The target was a bacterial protein containing a GIY-YIG domain, a fold commonly found in nucleases. The site addressed by the nanobody binder spanned strand residues, helical residues and adjoining loops.

Target sequence: MENWTLTWTKLTPLEKKSVEALPNDLPGVYRLSYKAEDGNYYVFYVGKAEDINVRLSQHLSPNEDNVCIKNYISTKSCFFRYAKITESYIRDAAEKQMYKQHEPTCNDKEPDGRDDVKVNLT

Starting nanobody sequence: QVQLQESGGGLVQAGGSLRLSCAASGTFFTNNYRGWYRQAPGKERELVAGIRRRRSPEYADSVKGRFTISRDNAKNTVYLQMNSLKPEDTAVYYCAVVRYNDGPNSGGISYWGQGTQVTVSS

Predicted structure:
Amino acid sequence: MENWTLTWTKLTPLEKKSVEALPNDLPGVYRLSYKAEDGNYYVFYVGKAEDINVRLSQHLSPNEDNVCIKNYISTKSCFFRYAKITESYIRDAAEKQMYKQHEPTCNDKEPDGRDDVKVNLT
Amino acid sequence: QVQLQESGGGLVQAGGSLRLSCAASGTFFTNNYRGWYRQAPGKERELVAGIRRRRSPEYADSVKGRFTISRDNAKNTVYLQMNSLKPEDTAVYYCAVVRYNDGPNSGGISYWGQGTQVTVSS
């Protein structure tokens, strides 16, 4: 059993200004949330990327292929948080763990990841 | 606000069947964990069956092969088909929805129905 401690960012508004402020070459995992009428934040998408800046910019662009993500971004107040992860197998495990915890609307398939690698999700 | 309404309980003879329903209203639920729990007098509430969006249902060992959980997303309803009922199945049955808030006060949020009585006579 491997255990890794990740540094998670605070919730940040999912908008062009905030994403443009991110470092380049930012490998890791992220999740997208919306603020609901009850004042809570619910995750609608989890992801991993070699460069989170690029991936989040894609989600905000008109060319975003995931219709579910487009719908949330266009109709809700959306936010993101991320954790930098250099090693691909740890990103895989983290993505699977986020998927299991949040069961996000916009993810169709459970990610492949090792069950013997654990990370903190907050 | 989430509201859950159980129905379908009642009195039945041992070996009989009942079908419980849990209709949900309010905030959307297809991505949430939905579960059936039961509580007999003087005992702690225990999990009976649980269902997630894209995973096989889970069951308590004591009900495997006899109970089936299913969902109808169009009606926002979860069912518990209870076959081969035994006196030890007598309890108040509660449905639950669990969501996970990813905001500043992160954590699981559980919503419970009022319960429906199931009584199995010998």

Residues were numbered sequentially along each chain, without an antibody numbering scheme. All structures and outcomes were model predictions, and none was checked by experiment. Each variant was made from, and compared with, the best design so far, termed the reference. Edits always refer to the binder.

## Variant 1

Phe29 to Tyr in CDR1, with Arg52 to Ser and Arg54 to Val in CDR2, was predicted to improve binding. Ser52 replaced a salt bridge to target Glu103 with a hydrogen bond. Val54 gave up target Asp108 to lie against target Tyr99 and Glu103, while Tyr29 made only glancing contact. Binder Arg53 also gained hydrogen bonds around target Glu103, suggesting that smaller neighbours let the loop settle there. This variant became the reference.

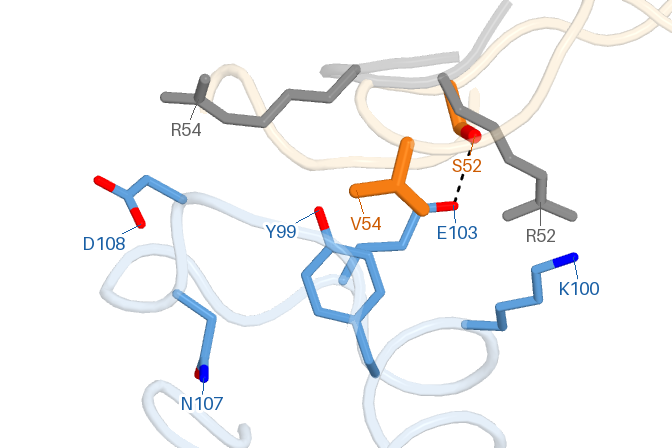
Arg54 to Val and Arg52 to Ser near target Tyr99, Glu103 and Asp108, with old side chains in gray, new ones in orange and target residues in blue. Only one of the repeated predictions is pictured each time, with dashes for its possible hydrogen bonds; the text counts only contacts that most of the models share.

## Variant 2

Thr27 to Ala and Tyr29 to Gly in CDR1, with Arg99 to Gln in CDR3, left computed binding essentially unchanged. Gln99 still touched target Tyr42 but lacked arginine's hydrogen bond to target Tyr34, which the Gly29 backbone now engaged. The side chains removed from CDR1 had made only marginal contact, so little was probably at stake. The edits were not retained.

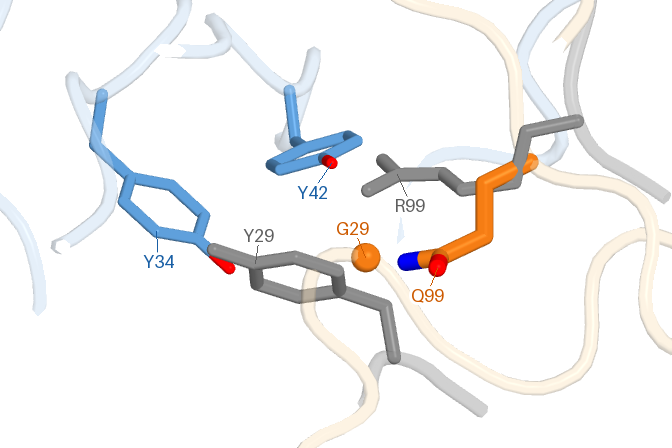
Tyr29 to Gly and Arg99 to Gln beside target Tyr34 and Tyr42, with the old binder superposed on the new pose.

## Variant 3

With Arg53 to Tyr in CDR2 and Arg99 to Phe in CDR3, computed binding went up. Tyr53 kept its backbone hydrogen bond to target Glu103 but shed arginine's bonds to the target backbone. Phe99 lost the bond to target Tyr34 and rested against target Tyr42. Binder Tyr29 now bonded to Tyr34 through its backbone and lay against target Ala36 and Asp38. Better nonpolar packing may have outweighed the lost bonds, and both edits were carried forward.

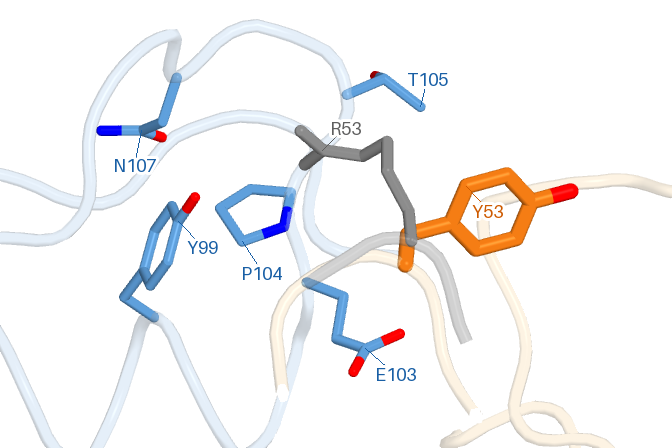
Arg53 to Tyr beside target Glu103, Pro104 and Asn107.

## Variant 4

Tyr29 to Lys and Thr30 to Leu in CDR1, with Asn101 to Tyr in CDR3, was predicted to impair binding severely. No reliable complex emerged. In the reference, both CDR1 residues touched target Tyr42, and Asn101 hydrogen-bonded to target Asn40 and the Tyr41 backbone. A bulky ring might not reproduce those amide bonds, although any of the edits could have been responsible.

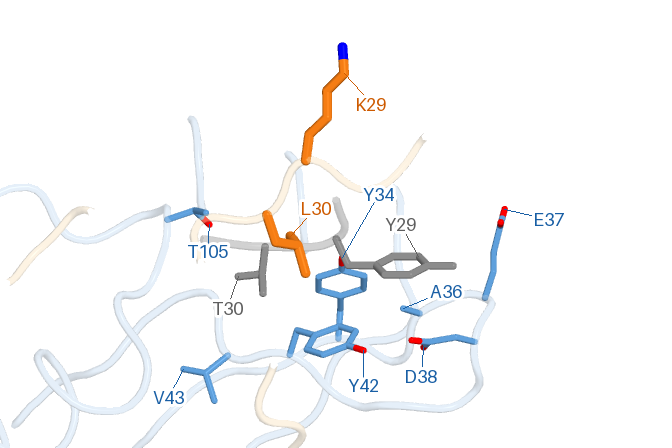
Tyr29 to Lys and Thr30 to Leu near target Tyr34, Asp38 and Tyr42, superposed on the reference pose.

## Variant 5

The single CDR1 edit Asn32 to Pro outperformed the reference in silico. Asn32 had only grazed target Glu103, and proline made no persistent contact, so contacts did not explain the gain. Proline restricts backbone rotation and may have held the loop in a suitable shape. This design became the reference.

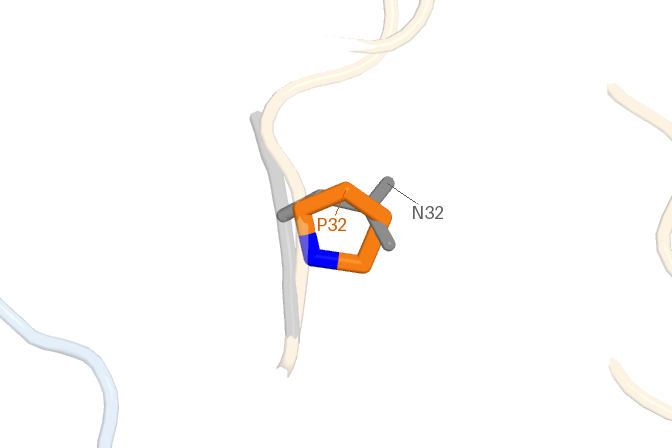
Asn32 to Pro, with no target residue close enough to be drawn.

## Variant 6

Computed binding fell sharply with Tyr29 to His and Thr30 to Lys in CDR1. His29 preserved tyrosine's contacts, and Lys30 added hydrogen bonds to the backbone of target Val43 and His102. However, binder Asn31 lost its hold on target Glu103, and binder Val54 lost its backbone bond there. Accommodating the long lysine may have displaced these more useful interactions.

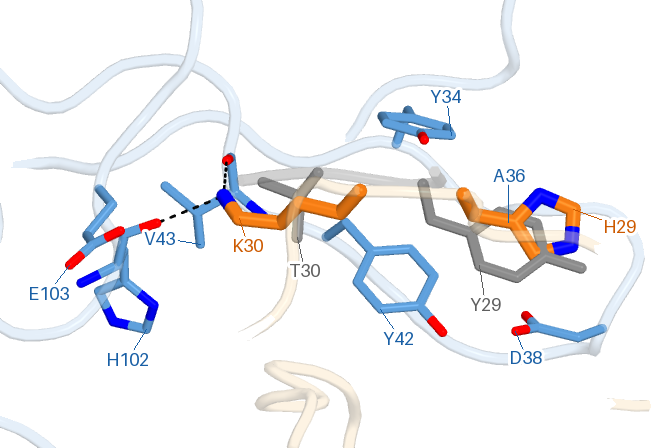
Tyr29 to His and Thr30 to Lys near target Tyr42, Val43, His102 and Glu103.

## Variant 7

A variant combining Tyr29 to Phe and Asn31 to Lys in CDR1 with Tyr53 to Met in CDR2 underperformed by a wide margin in silico. Phe29 kept the ring contacts but lost the backbone bond to target Tyr34, while Met53 still bonded to target Glu103. Lys31 lay against target Pro104 and Thr105, without asparagine's bond to the Glu103 backbone. Binder Arg55 also lost its bond to the target Lys100 backbone, suggesting a broader loosening.

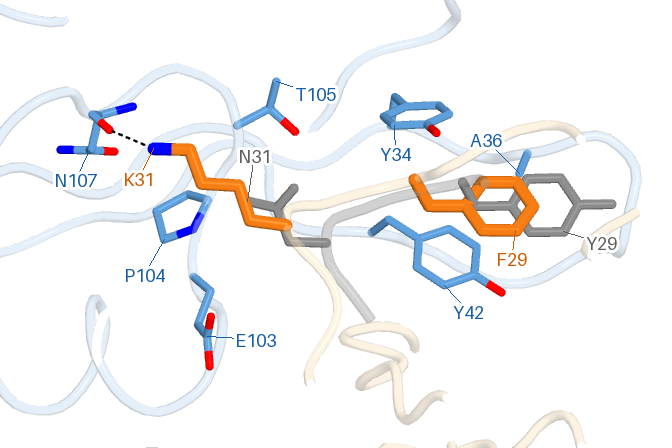
Tyr29 to Phe and Asn31 to Lys near target Tyr34, Tyr42, Glu103 and Thr105.

## Variant 8

Val54 to Tyr in CDR2 and Ile109 to Phe in CDR3 were together predicted to destabilize the complex. Phe109 added target Tyr42 to its existing contact with target Asn40. Tyr54, however, lost valine's contact with target Tyr99 and its backbone bond to target Glu103. Binder Asn31 and Arg55 lost hydrogen bonds too, perhaps because the ring was too large for the space valine had filled.

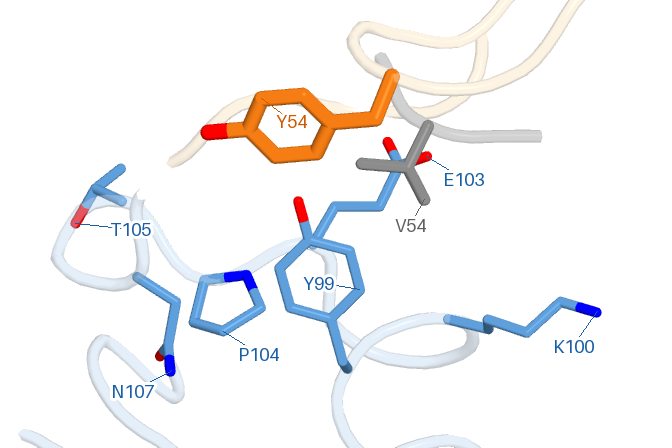
Val54 to Tyr near target Tyr99, Lys100 and Glu103.

## Variant 9

Arg55 to Asn in CDR2 performed about as well as the reference in silico. Asparagine kept the bond to the target Lys100 backbone, added contacts with that residue and exchanged the salt bridge to target Glu103 for a hydrogen bond. A neutral polar group therefore appeared sufficient. The reference kept Arg55.

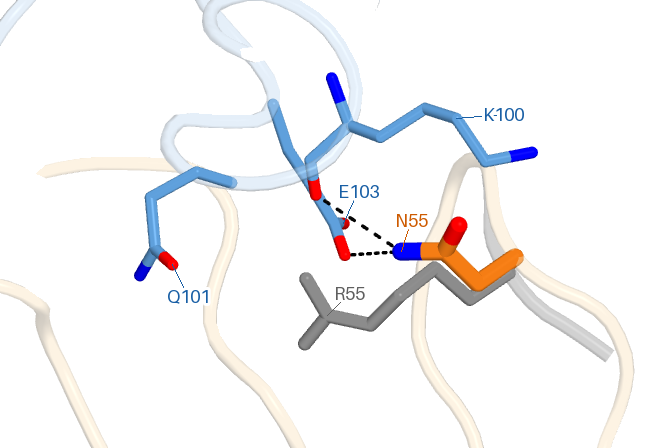
Arg55 to Asn beside target Lys100, Gln101 and Glu103.

## Variant 10

Pairing Tyr29 to Gly in CDR1 with Tyr100 to Gln in CDR3 was predicted to impair binding greatly. Gly29 retained the backbone bond to target Tyr34 but could not cover target Ala36, Asp38 and Tyr42. Gln100 merely brushed target His102, against which tyrosine had rested. Glycine had been tolerated in variant 2, but that was before Tyr29 acquired these contacts, so either lost ring could have mattered.

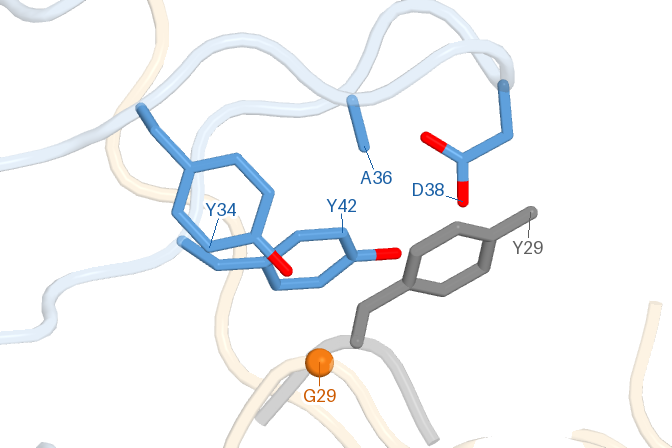
Tyr29 to Gly beside target Tyr34, Ala36, Asp38 and Tyr42.

## Variant 11

Tyr29 to Asp in CDR1, with Ser52 to Thr and Tyr53 to Asp in CDR2, lowered computed binding substantially. Asp29 left tyrosine's patch, touching target Tyr34 and bonding to target Tyr72 through its backbone. Thr52 and Asp53 kept their bonds to target Glu103, but binder Arg55 lost its bond to target Lys100. The new negative charges may have been repelled by target Asp38 and Glu103.

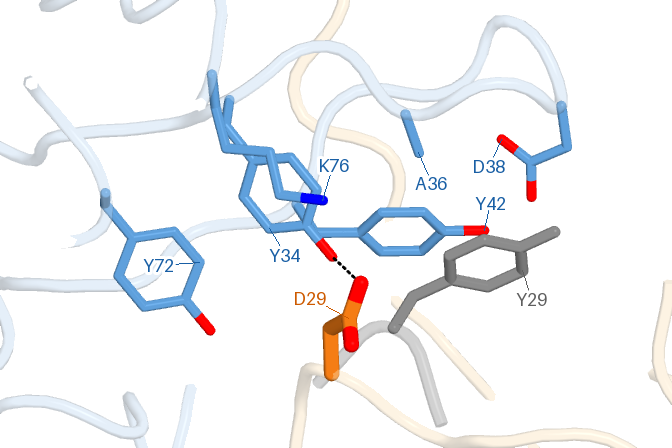
Tyr29 to Asp near target Tyr34, Asp38 and Tyr72.

## Variant 12

Tyr53 to Arg in CDR2 and Asp102 to Arg in CDR3 were predicted to destabilize the complex drastically. The binder could not be placed with confidence. Asp102 had formed a salt bridge with target Arg31 and backbone bonds with target Tyr41 and Arg81. Since earlier designs had accommodated Arg53, placing a positive charge beside those target arginines was the likelier cause.

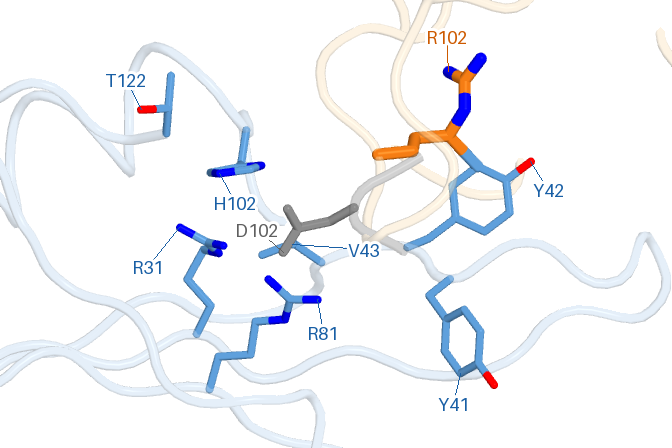
Asp102 to Arg near target Arg31, Tyr41 and Arg81.

## Variant 13

Tyr29 to Trp in CDR1 made no appreciable difference to computed binding. Tryptophan preserved tyrosine's contacts, reached target Glu37 and hydrogen-bonded to target Asp38. The patch apparently had room for a larger ring without rewarding it, and Tyr29 was retained.

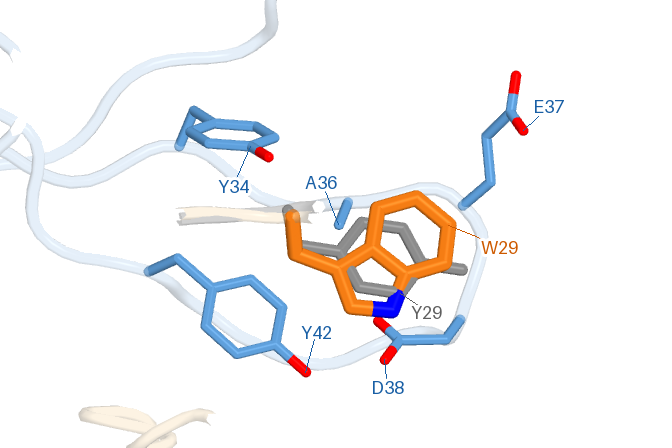
Tyr29 to Trp beside target Ala36, Glu37, Asp38 and Tyr42.

## Variant 14

Computed binding dropped steeply with Val54 to Pro in CDR2 and Gly103 to Ser in CDR3. The model found no dependable binding arrangement. Proline lacks an amide hydrogen and may have disrupted Val54's backbone bond to target Glu103. Gly103 had only skimmed target Leu11, Tyr41 and Arg81, but might have allowed a loop conformation unfavorable for serine.

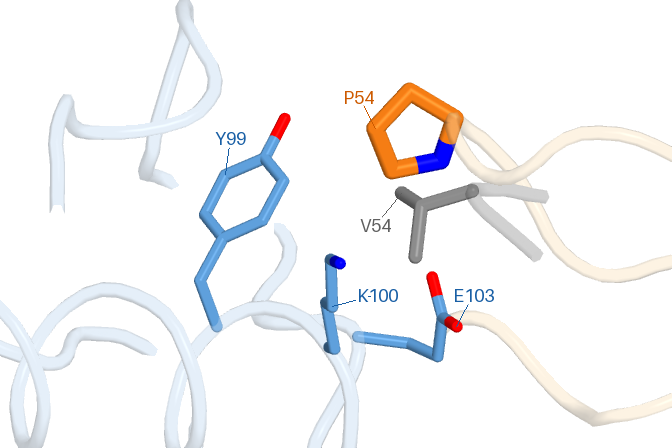
Val54 to Pro near target Tyr99, Lys100 and Glu103.

## Variant 15

Tyr29 to Phe in CDR1 with Gly103 to Pro in CDR3 strongly underperformed in silico. The pose was again too uncertain to assign contacts. Phe29 had been compatible with a defined complex in variant 7, which cast more suspicion on proline. Replacing flexible glycine may have distorted the backbone next to binder Asp102, although neither edit was tested alone.

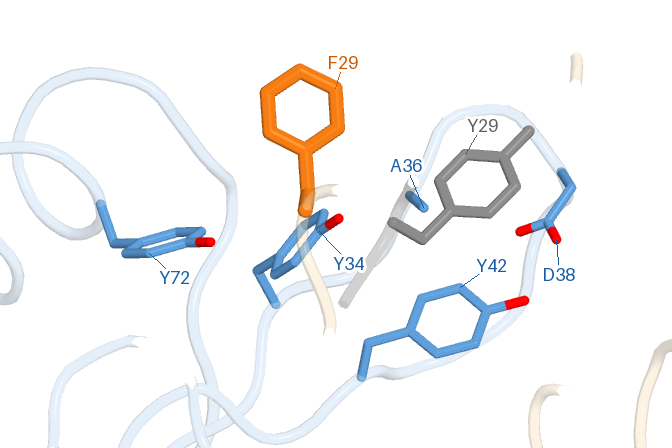
Tyr29 to Phe near target Tyr34, Asp38 and Tyr42, superposed on the reference pose.

## The final design and the target's preferences

Variant 5 was the best design overall, with a confidently modelled interface and predicted binding far above that of the start. It carried Phe29 to Tyr, Asn32 to Pro, Arg52 to Ser, Arg53 to Tyr, Arg54 to Val and Arg99 to Phe.

Final sequence: QVQLQESGGGLVQAGGSLRLSCAASGTFYTNPYRGWYRQAPGKERELVAGISYVRSPEYADSVKGRFTISRDNAKNTVYLQMNSLKPEDTAVYYCAVVFYNDGPNSGGISYWGQGTQVTVSS

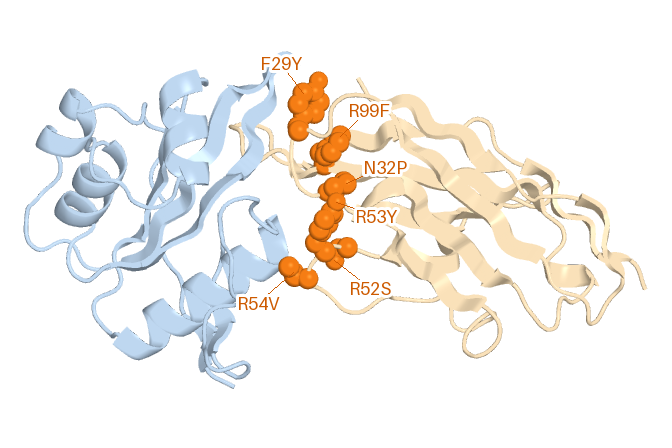
The final complex, with the target in pale blue, the binder in pale orange and side chains differing from the start as orange spheres.

The predictions favored a binder that engaged target Glu103 through Asn31, a small polar Ser52 and the backbone of residues 53 and 54. Compact, nonpolar Val54 suited target Tyr99, while either Arg or Asn served at binder position 55. Binder Pro32 helped without steady contact.

Elsewhere, the favored design placed Tyr29 (or equally Trp), Thr30 and Phe99 against target Tyr42, and Tyr100 against target His102. In CDR3, it kept the Asn101 amide at target Asn40 and Tyr41, acidic Asp102 at target Arg31, and a flexible Gly103.

The predictions argued against positive charge at binder position 102, added acids at 29 and 53, long or bulky residues at 30, 31, 54 and 101, proline at 54, and replacement of Gly103. These cautions remained provisional because each arose from combined edits.